A tryptophan is the only aromatic residue at this binding site, where it lies among aliphatic, polar and charged side chains. The target is a peptidase C39 domain-containing protein from Armatimonadota, possibly just one domain of it, and the binder is a 64-residue miniprotein. Nothing here is measured in a laboratory: the structures are predicted, and each outcome is a computed judgement of the interface.

Target sequence: MRVLQAQPSSGFCGHRALERWMEEIKSPVKTRNEALAKLASRPLVSVDALSRSLSEVGVAHRVVSPELLNSETVPAILWLDRGHFVVVLSRSARGWIVFDPDDSEHSRSWSEDRLTAERGKLAIVR

Starting binder: MTVEFGGREMTAEEWVDEMLQYFVPGMALDMSEEEFERYTRRERRILRRARDELRALQERRRAQ

Folding the sequences together gives this model.
Amino acid sequence: MRVLQAQPSSGFCGHRALERWMEEIKSPVKTRNEALAKLASRPLVSVDALSRSLSEVGVAHRVVSPELLNSETVPAILWLDRGHFVVVLSRSARGWIVFDPDDSEHSRSWSEDRLTAERGKLAIVR
Amino acid sequence: MTVEFGGREMTAEEWVDEMLQYFVPGMALDMSEEEFERYTRRERRILRRARDELRALQERRRAQ
């Protein structure tokens, strides 16, 4: 029998990533609030939970491998191996602009090497 | 058929099985393999689409 392990979360990072991603795709405030309200009121949410919430409010999206991230597929919600959500906002000349809900600066430039080292597993894109 | 992911070559179903753990963490423990496959049918469908898109990308890269 197979066991699916719970992944660590840094506390509501999925909620904050969903909110920021929806802002970046210019979803109306009402739609963003509805999507957030459908998420469980707990710190740990899954990629599936984010995807279901988006579907329920009618926001088009796809679940993809992080390998599909490029200047055309950003902004993207990215699930990292360490059990954390970030939003890859845009492609930059030397890497990526990333919103990390736990970062005091909120968004930073990540090099290609930094992004690889974070070991992204799944992403949500438009 | 295979995909490359994280520096590893994996079968197409191995990728789906591995990604399922990140897509829906914390699944129940008391299922037979057959019950588990049925219980996760929707999630596997989503991940198979993601897998197919990844394979298509990799094939395009090889053709260029």

The binder meets the target with a strand, two helices and their loops, and its Y22 rests against that tryptophan, the target's W79. Each variant makes one replacement in the incumbent, the best design so far, and is compared with it.

Q: What does L29->V do in the loop between the binder's helices?

A: The modelled interface deteriorates sharply. The leucine only grazes the target's M1 and V3, yet with valine the binder cannot be placed reliably. Such faint contacts do not explain the result, though a shorter side chain that branches next to the backbone may alter the loop's shape. The starting design remains the incumbent.

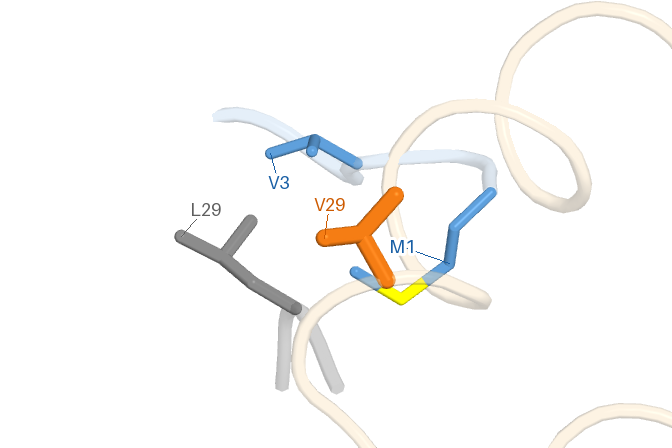
L29->V, laid onto the earlier design's pose near the target's M1 and V3, with the old side chain gray, the new one orange and target residues blue. Only one of the repeated predictions is pictured each time, with dashes for its possible hydrogen bonds; a bond that most other predictions lack is treated as absent in the text.

Q: How does D17->I fare in the first helix?

A: It makes the modelled interface deteriorate badly. The aspartate forms a salt bridge and a backbone hydrogen bond with the target's R2. Isoleucine has no charge to offer an arginine, and the variant finds no dependable binding position. The lost charge pair is a likely cause, and D17 stays.

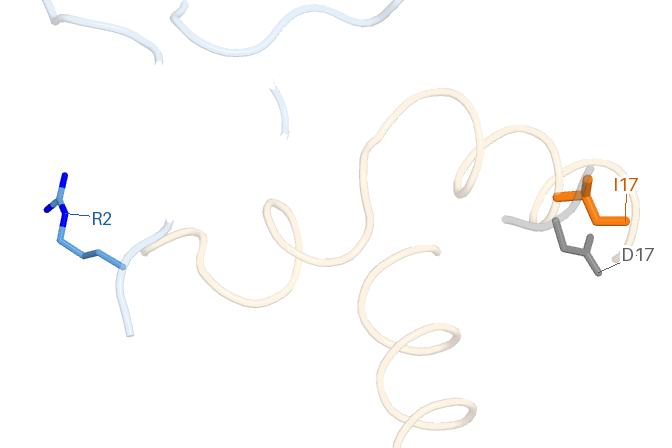
D17->I beside the target's R2.

Q: What follows from R42->E in the second helix?

A: The modelled interface deteriorates by a wide margin. The binder's arginine forms a salt bridge with the target's D48 and lies against the target's R52, despite their like charges. Glutamate might suit R52, but it cannot pair with D48, and the placement of the binder becomes uncertain. This suggests that the bridge to D48 matters more, and the replacement is dropped.

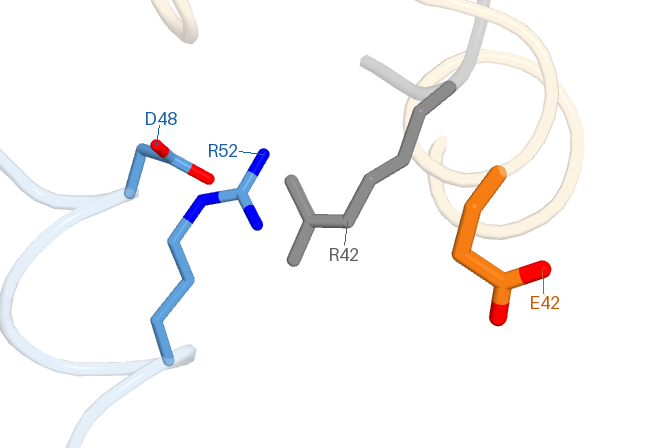
R42->E with the target's D48 and R52.

Q: And R42->K at the same position?

A: Here too the modelled interface deteriorates steeply. Lysine keeps the positive charge but holds no steady contact with the target. The binder's E43 comes to rest against the target's D48, while the binder's M27 and F36 lose touch with the target's L4. Arginine's flat guanidinium group can both hydrogen-bond to a carboxylate and stack on another arginine, so its shape may count as well as its charge. R42 is retained.

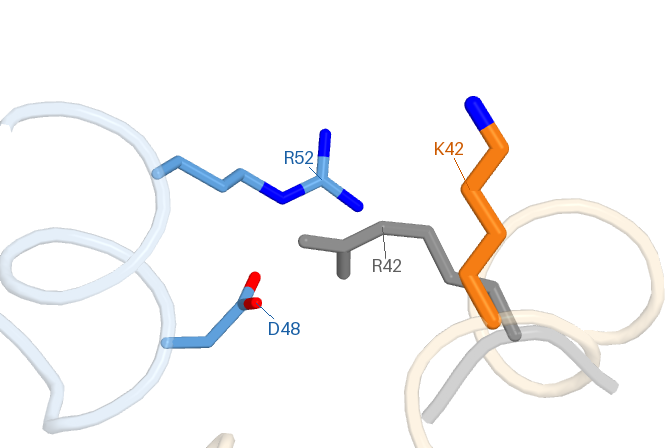
R42->K with the target's D48 and R52.

Q: What happens with M19->Y in the first helix?

A: The modelled interface deteriorates severely. The methionine nestles against the target's K121 and L122, where a flexible, nonpolar chain can adapt to its neighbors. With tyrosine, no trustworthy arrangement of the complex emerges, perhaps because the rigid ring is too bulky for the space. The incumbent keeps M19.

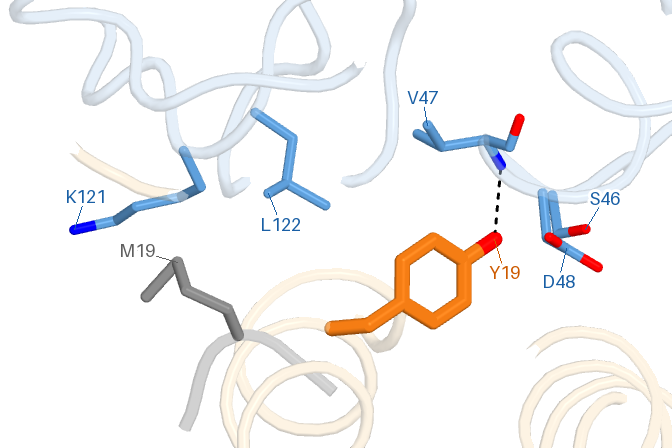
M19->Y among the target's S46, V47, D48, K121 and L122.

Q: Where does D17->Q lead?

A: The modelled interface deteriorates heavily. Glutamine can form hydrogen bonds, but it cannot reproduce the aspartate's salt bridge with the target's R2, and the binder's position is left in doubt. A polar and a nonpolar replacement give the same result, which points to a need for aspartate's charge or short shape in this design. The incumbent is unchanged.

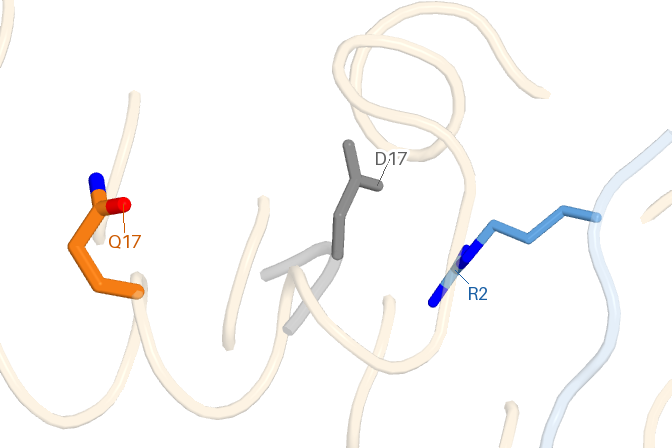
D17->Q, laid onto the earlier design's pose beside the target's R2.

Q: What comes of G6->Q in the loop after the binder's strand?

A: The modelled interface improves. The glycine merely brushes the target's E67, whereas glutamine hydrogen-bonds to the backbone of the target's G120 and to K121, and also lies along K121. Meanwhile the binder's M27 loses its contacts with the target's L4, and the binder's F36 leaves the target's R2. The new polar contacts, made where there was no side chain before, appear to outweigh those losses. This variant becomes the incumbent.

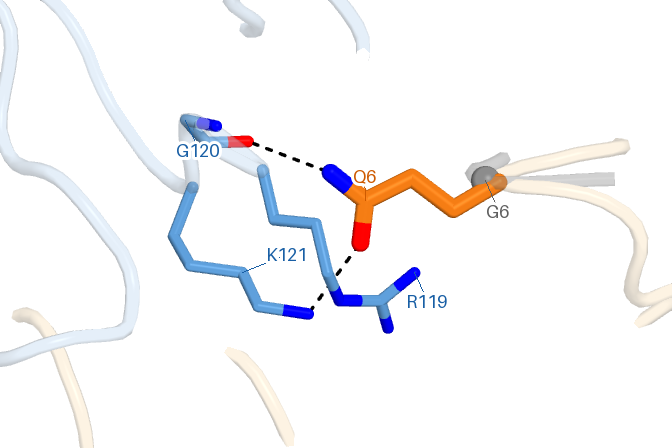
G6->Q with the target's R119, G120 and K121.

Q: How does R42->K behave with Q6 in place?

A: The modelled interface deteriorates, plainly though less steeply than before. The salt bridge with the target's D48 and the contact with the target's R52 both go, and lysine again finds no lasting partner. Seeing this in two backgrounds strengthens the inference that a positive charge alone is not enough. The arginine stays.

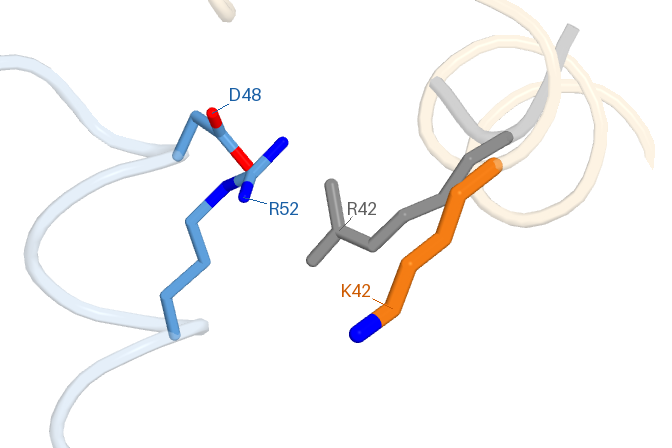
R42->K in the Q6 design, with the target's D48 and R52.

Q: What is the effect of P25->D, just after the first helix?

A: The modelled interface is about the same. Proline simply rests on the target's S46. Aspartate keeps that contact, hydrogen-bonds to S46 and its backbone, and forms a salt bridge with the target's own R42. However, the binder's V24 loses contact with the target's D48. That loss, along with the cost of stripping water from a carboxylate, may cancel the gains. The replacement is not carried forward.

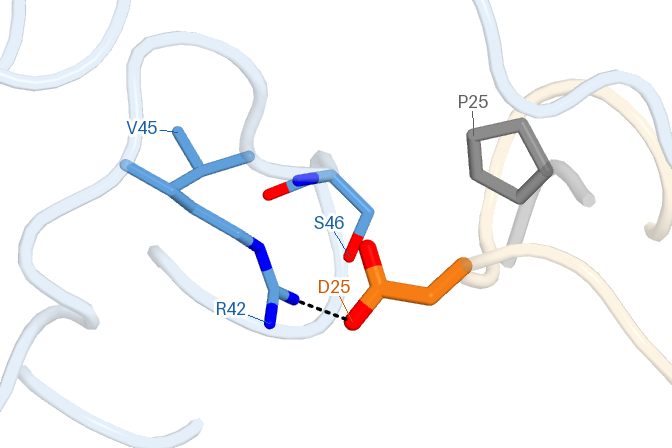
P25->D with the target's R42, V45 and S46.

Q: What about E53->S in the second helix?

A: The modelled interface deteriorates drastically. The glutamate forms a salt bridge with the target's R62 and leans on the target's L68. Serine is short and neutral, so it probably supplies neither the charge nor the reach, and the variant has no well-defined position on the target. E53 remains.

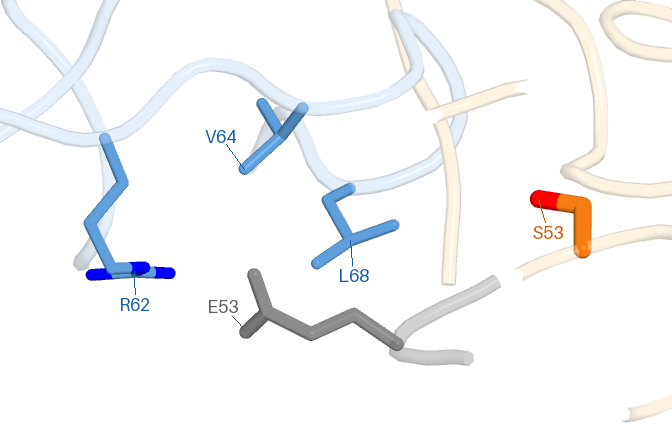
E53->S, laid onto the earlier design's pose with the target's R62, V64 and L68.

Q: How does F5->Y turn out on the binder's strand?

A: The modelled interface deteriorates greatly. Phenylalanine sits against the target's P66 and K121. Tyrosine hydrogen-bonds to K121 but gives up that nonpolar contact, and the binder's neighboring Q6 loses its hold on the target's G120 and K121. The added hydroxyl seems to gain one bond by unsettling two residues. The incumbent keeps F5.

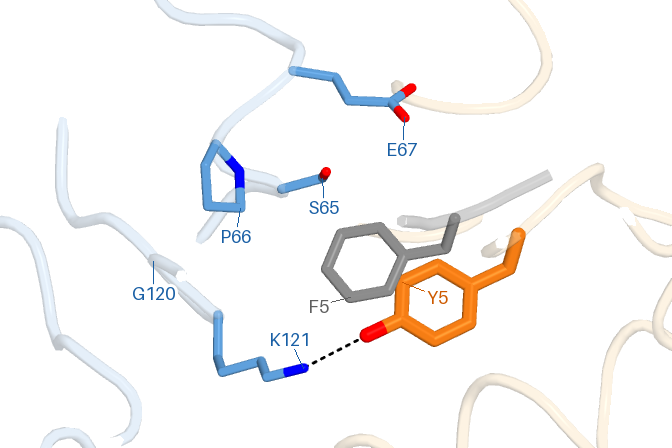
F5->Y with the target's S65, P66, E67, G120 and K121.

Q: What does V24->R bring to the loop after the first helix?

A: With this replacement the modelled interface improves. Valine lies against the target's D48, and so does arginine, which also comes close to the like-charged R52 of the target. A positive side chain could suit the acidic D48, but no salt bridge appears, so the contacts do not really explain the gain. The variant, carrying both Q6 and R24, is the new incumbent.

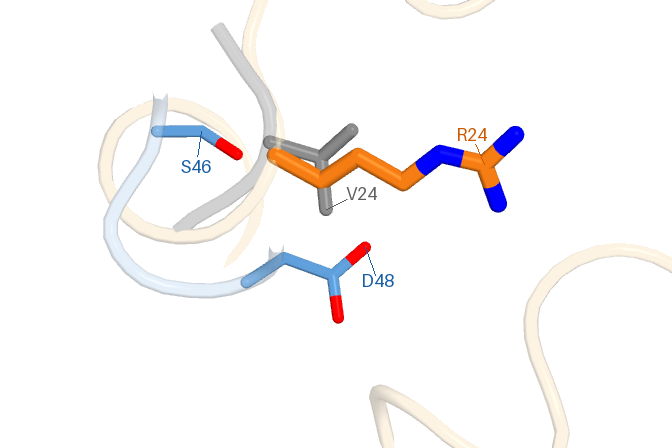
V24->R with the target's S46 and D48.

Q: What results from F23->N in the first helix?

A: The modelled interface deteriorates sharply. The phenylalanine fits among the target's V47, D48, V63 and L122, and its backbone hydrogen-bonds to that of D48. With asparagine, the complex cannot be predicted with confidence. A small polar side chain presumably leaves this largely hydrophobic patch unfilled, and F23 is kept.

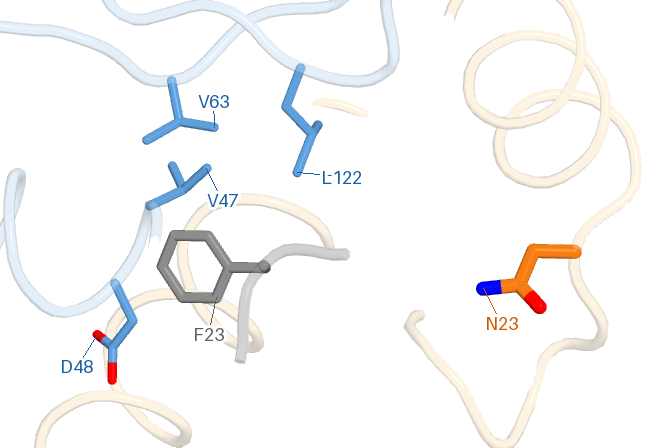
F23->N, laid onto the earlier design's pose with the target's V47, D48, V63 and L122.

Q: How does the second helix take A50->L?

A: The modelled interface deteriorates a great deal. In the incumbent, the alanine's methyl group touches the target's V64. Leucine is also nonpolar but much larger, and the binder no longer has a reliable placement. The helix probably runs too close to the target's strand to admit the extra bulk. A50 stays.

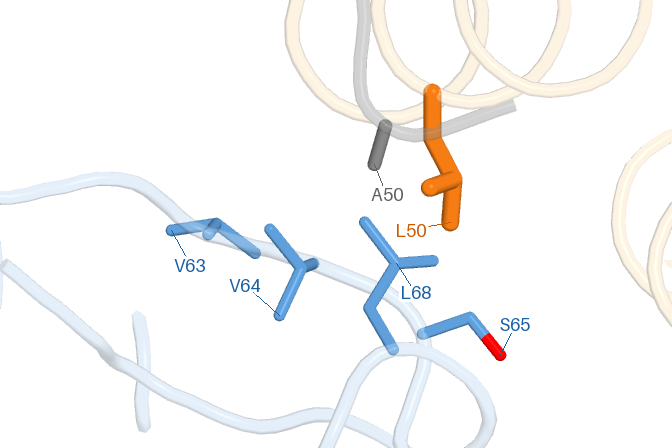
A50->L, laid onto the earlier design's pose with the target's V63, V64, S65 and L68.

Q: What does I46->L do in the same helix?

A: It causes the modelled interface to deteriorate severely. Isoleucine sits firmly against the target's V63, whereas leucine only skims the target's S51 and V63. The binder's R42 gains a hydrogen bond to S51 and its E43 meets the target's D48, without making up the difference. Since the two side chains are isomers, the position of the branch likely decides the fit. I46 is retained.

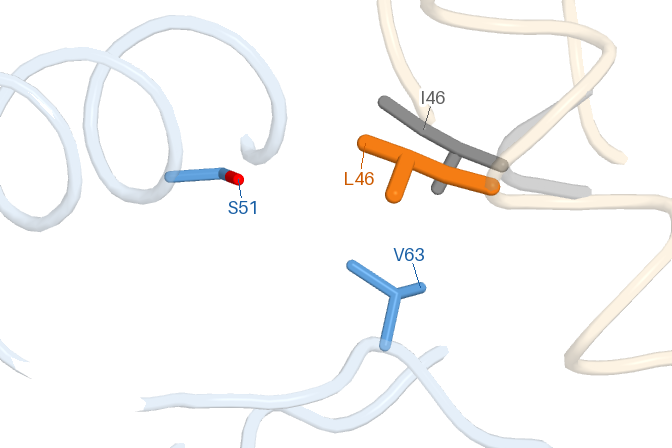
I46->L with the target's S51 and V63.

Q: What happens with E53->V?

A: The modelled interface deteriorates steeply, and the binder's position becomes uncertain. Valine could in principle offer a nonpolar surface to the target's L68, but it cannot replace the salt bridge with the target's R62. Like serine, it is short and uncharged, so both results suggest that glutamate's reach and charge matter. The incumbent stands.

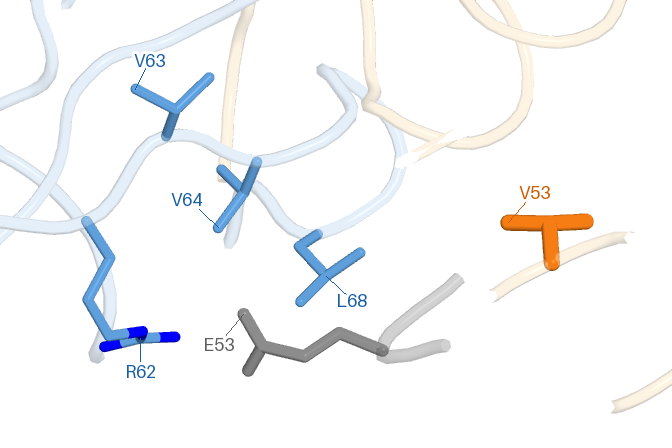
E53->V, laid onto the earlier design's pose with the target's R62, V63, V64 and L68.

The best design overall is G6->Q + V24->R. Its modelled interface improves greatly on the starting design's and is predicted with confidence.

Final binder: MTVEFQGREMTAEEWVDEMLQYFRPGMALDMSEEEFERYTRRERRILRRARDELRALQERRRAQ

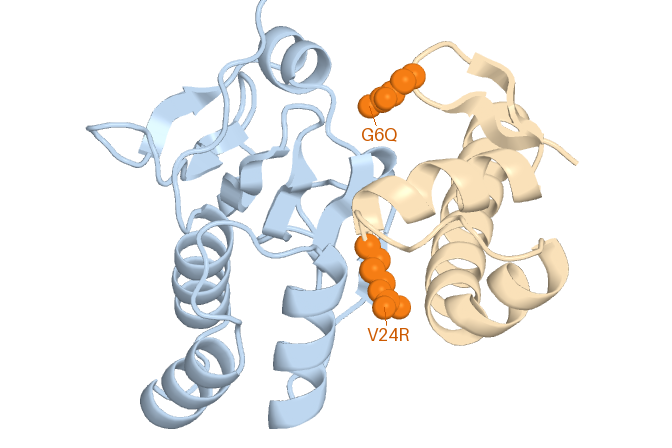
The whole final complex, with the target pale blue, the binder pale orange and the side chains changed by G6->Q + V24->R as orange spheres.

Q: What does this target want from a binder?

A: The predictions favor a closely fitted nonpolar center. The binder's F23 covers the target's V47, V63 and L122, its flexible M19 meets K121 and L122, and its F5 meets P66 and K121. On the binder's second helix, branched I46 and small A50 suit the target's V63 and V64.

Around that center, the predictions favor particular polar partners: arginine at binder position 42 for the target's D48, glutamate at 53 for the target's R62, and glutamine at 6 for the target's G120 and K121. Arginine at binder position 24 also helps, for unclear reasons, while position 25 accepts proline or aspartate. The binder's D17 and L29 are sensitive in the starting design, although neither has a steady target contact in the final one.

The models argue against extra bulk at binder positions 19 and 50, a small polar residue at 23, and the removal of the salt bridges at 42 and 53. They also warn against assuming that similar side chains are interchangeable: with F5->Y, R42->K and I46->L alike, the modelled interface deteriorates.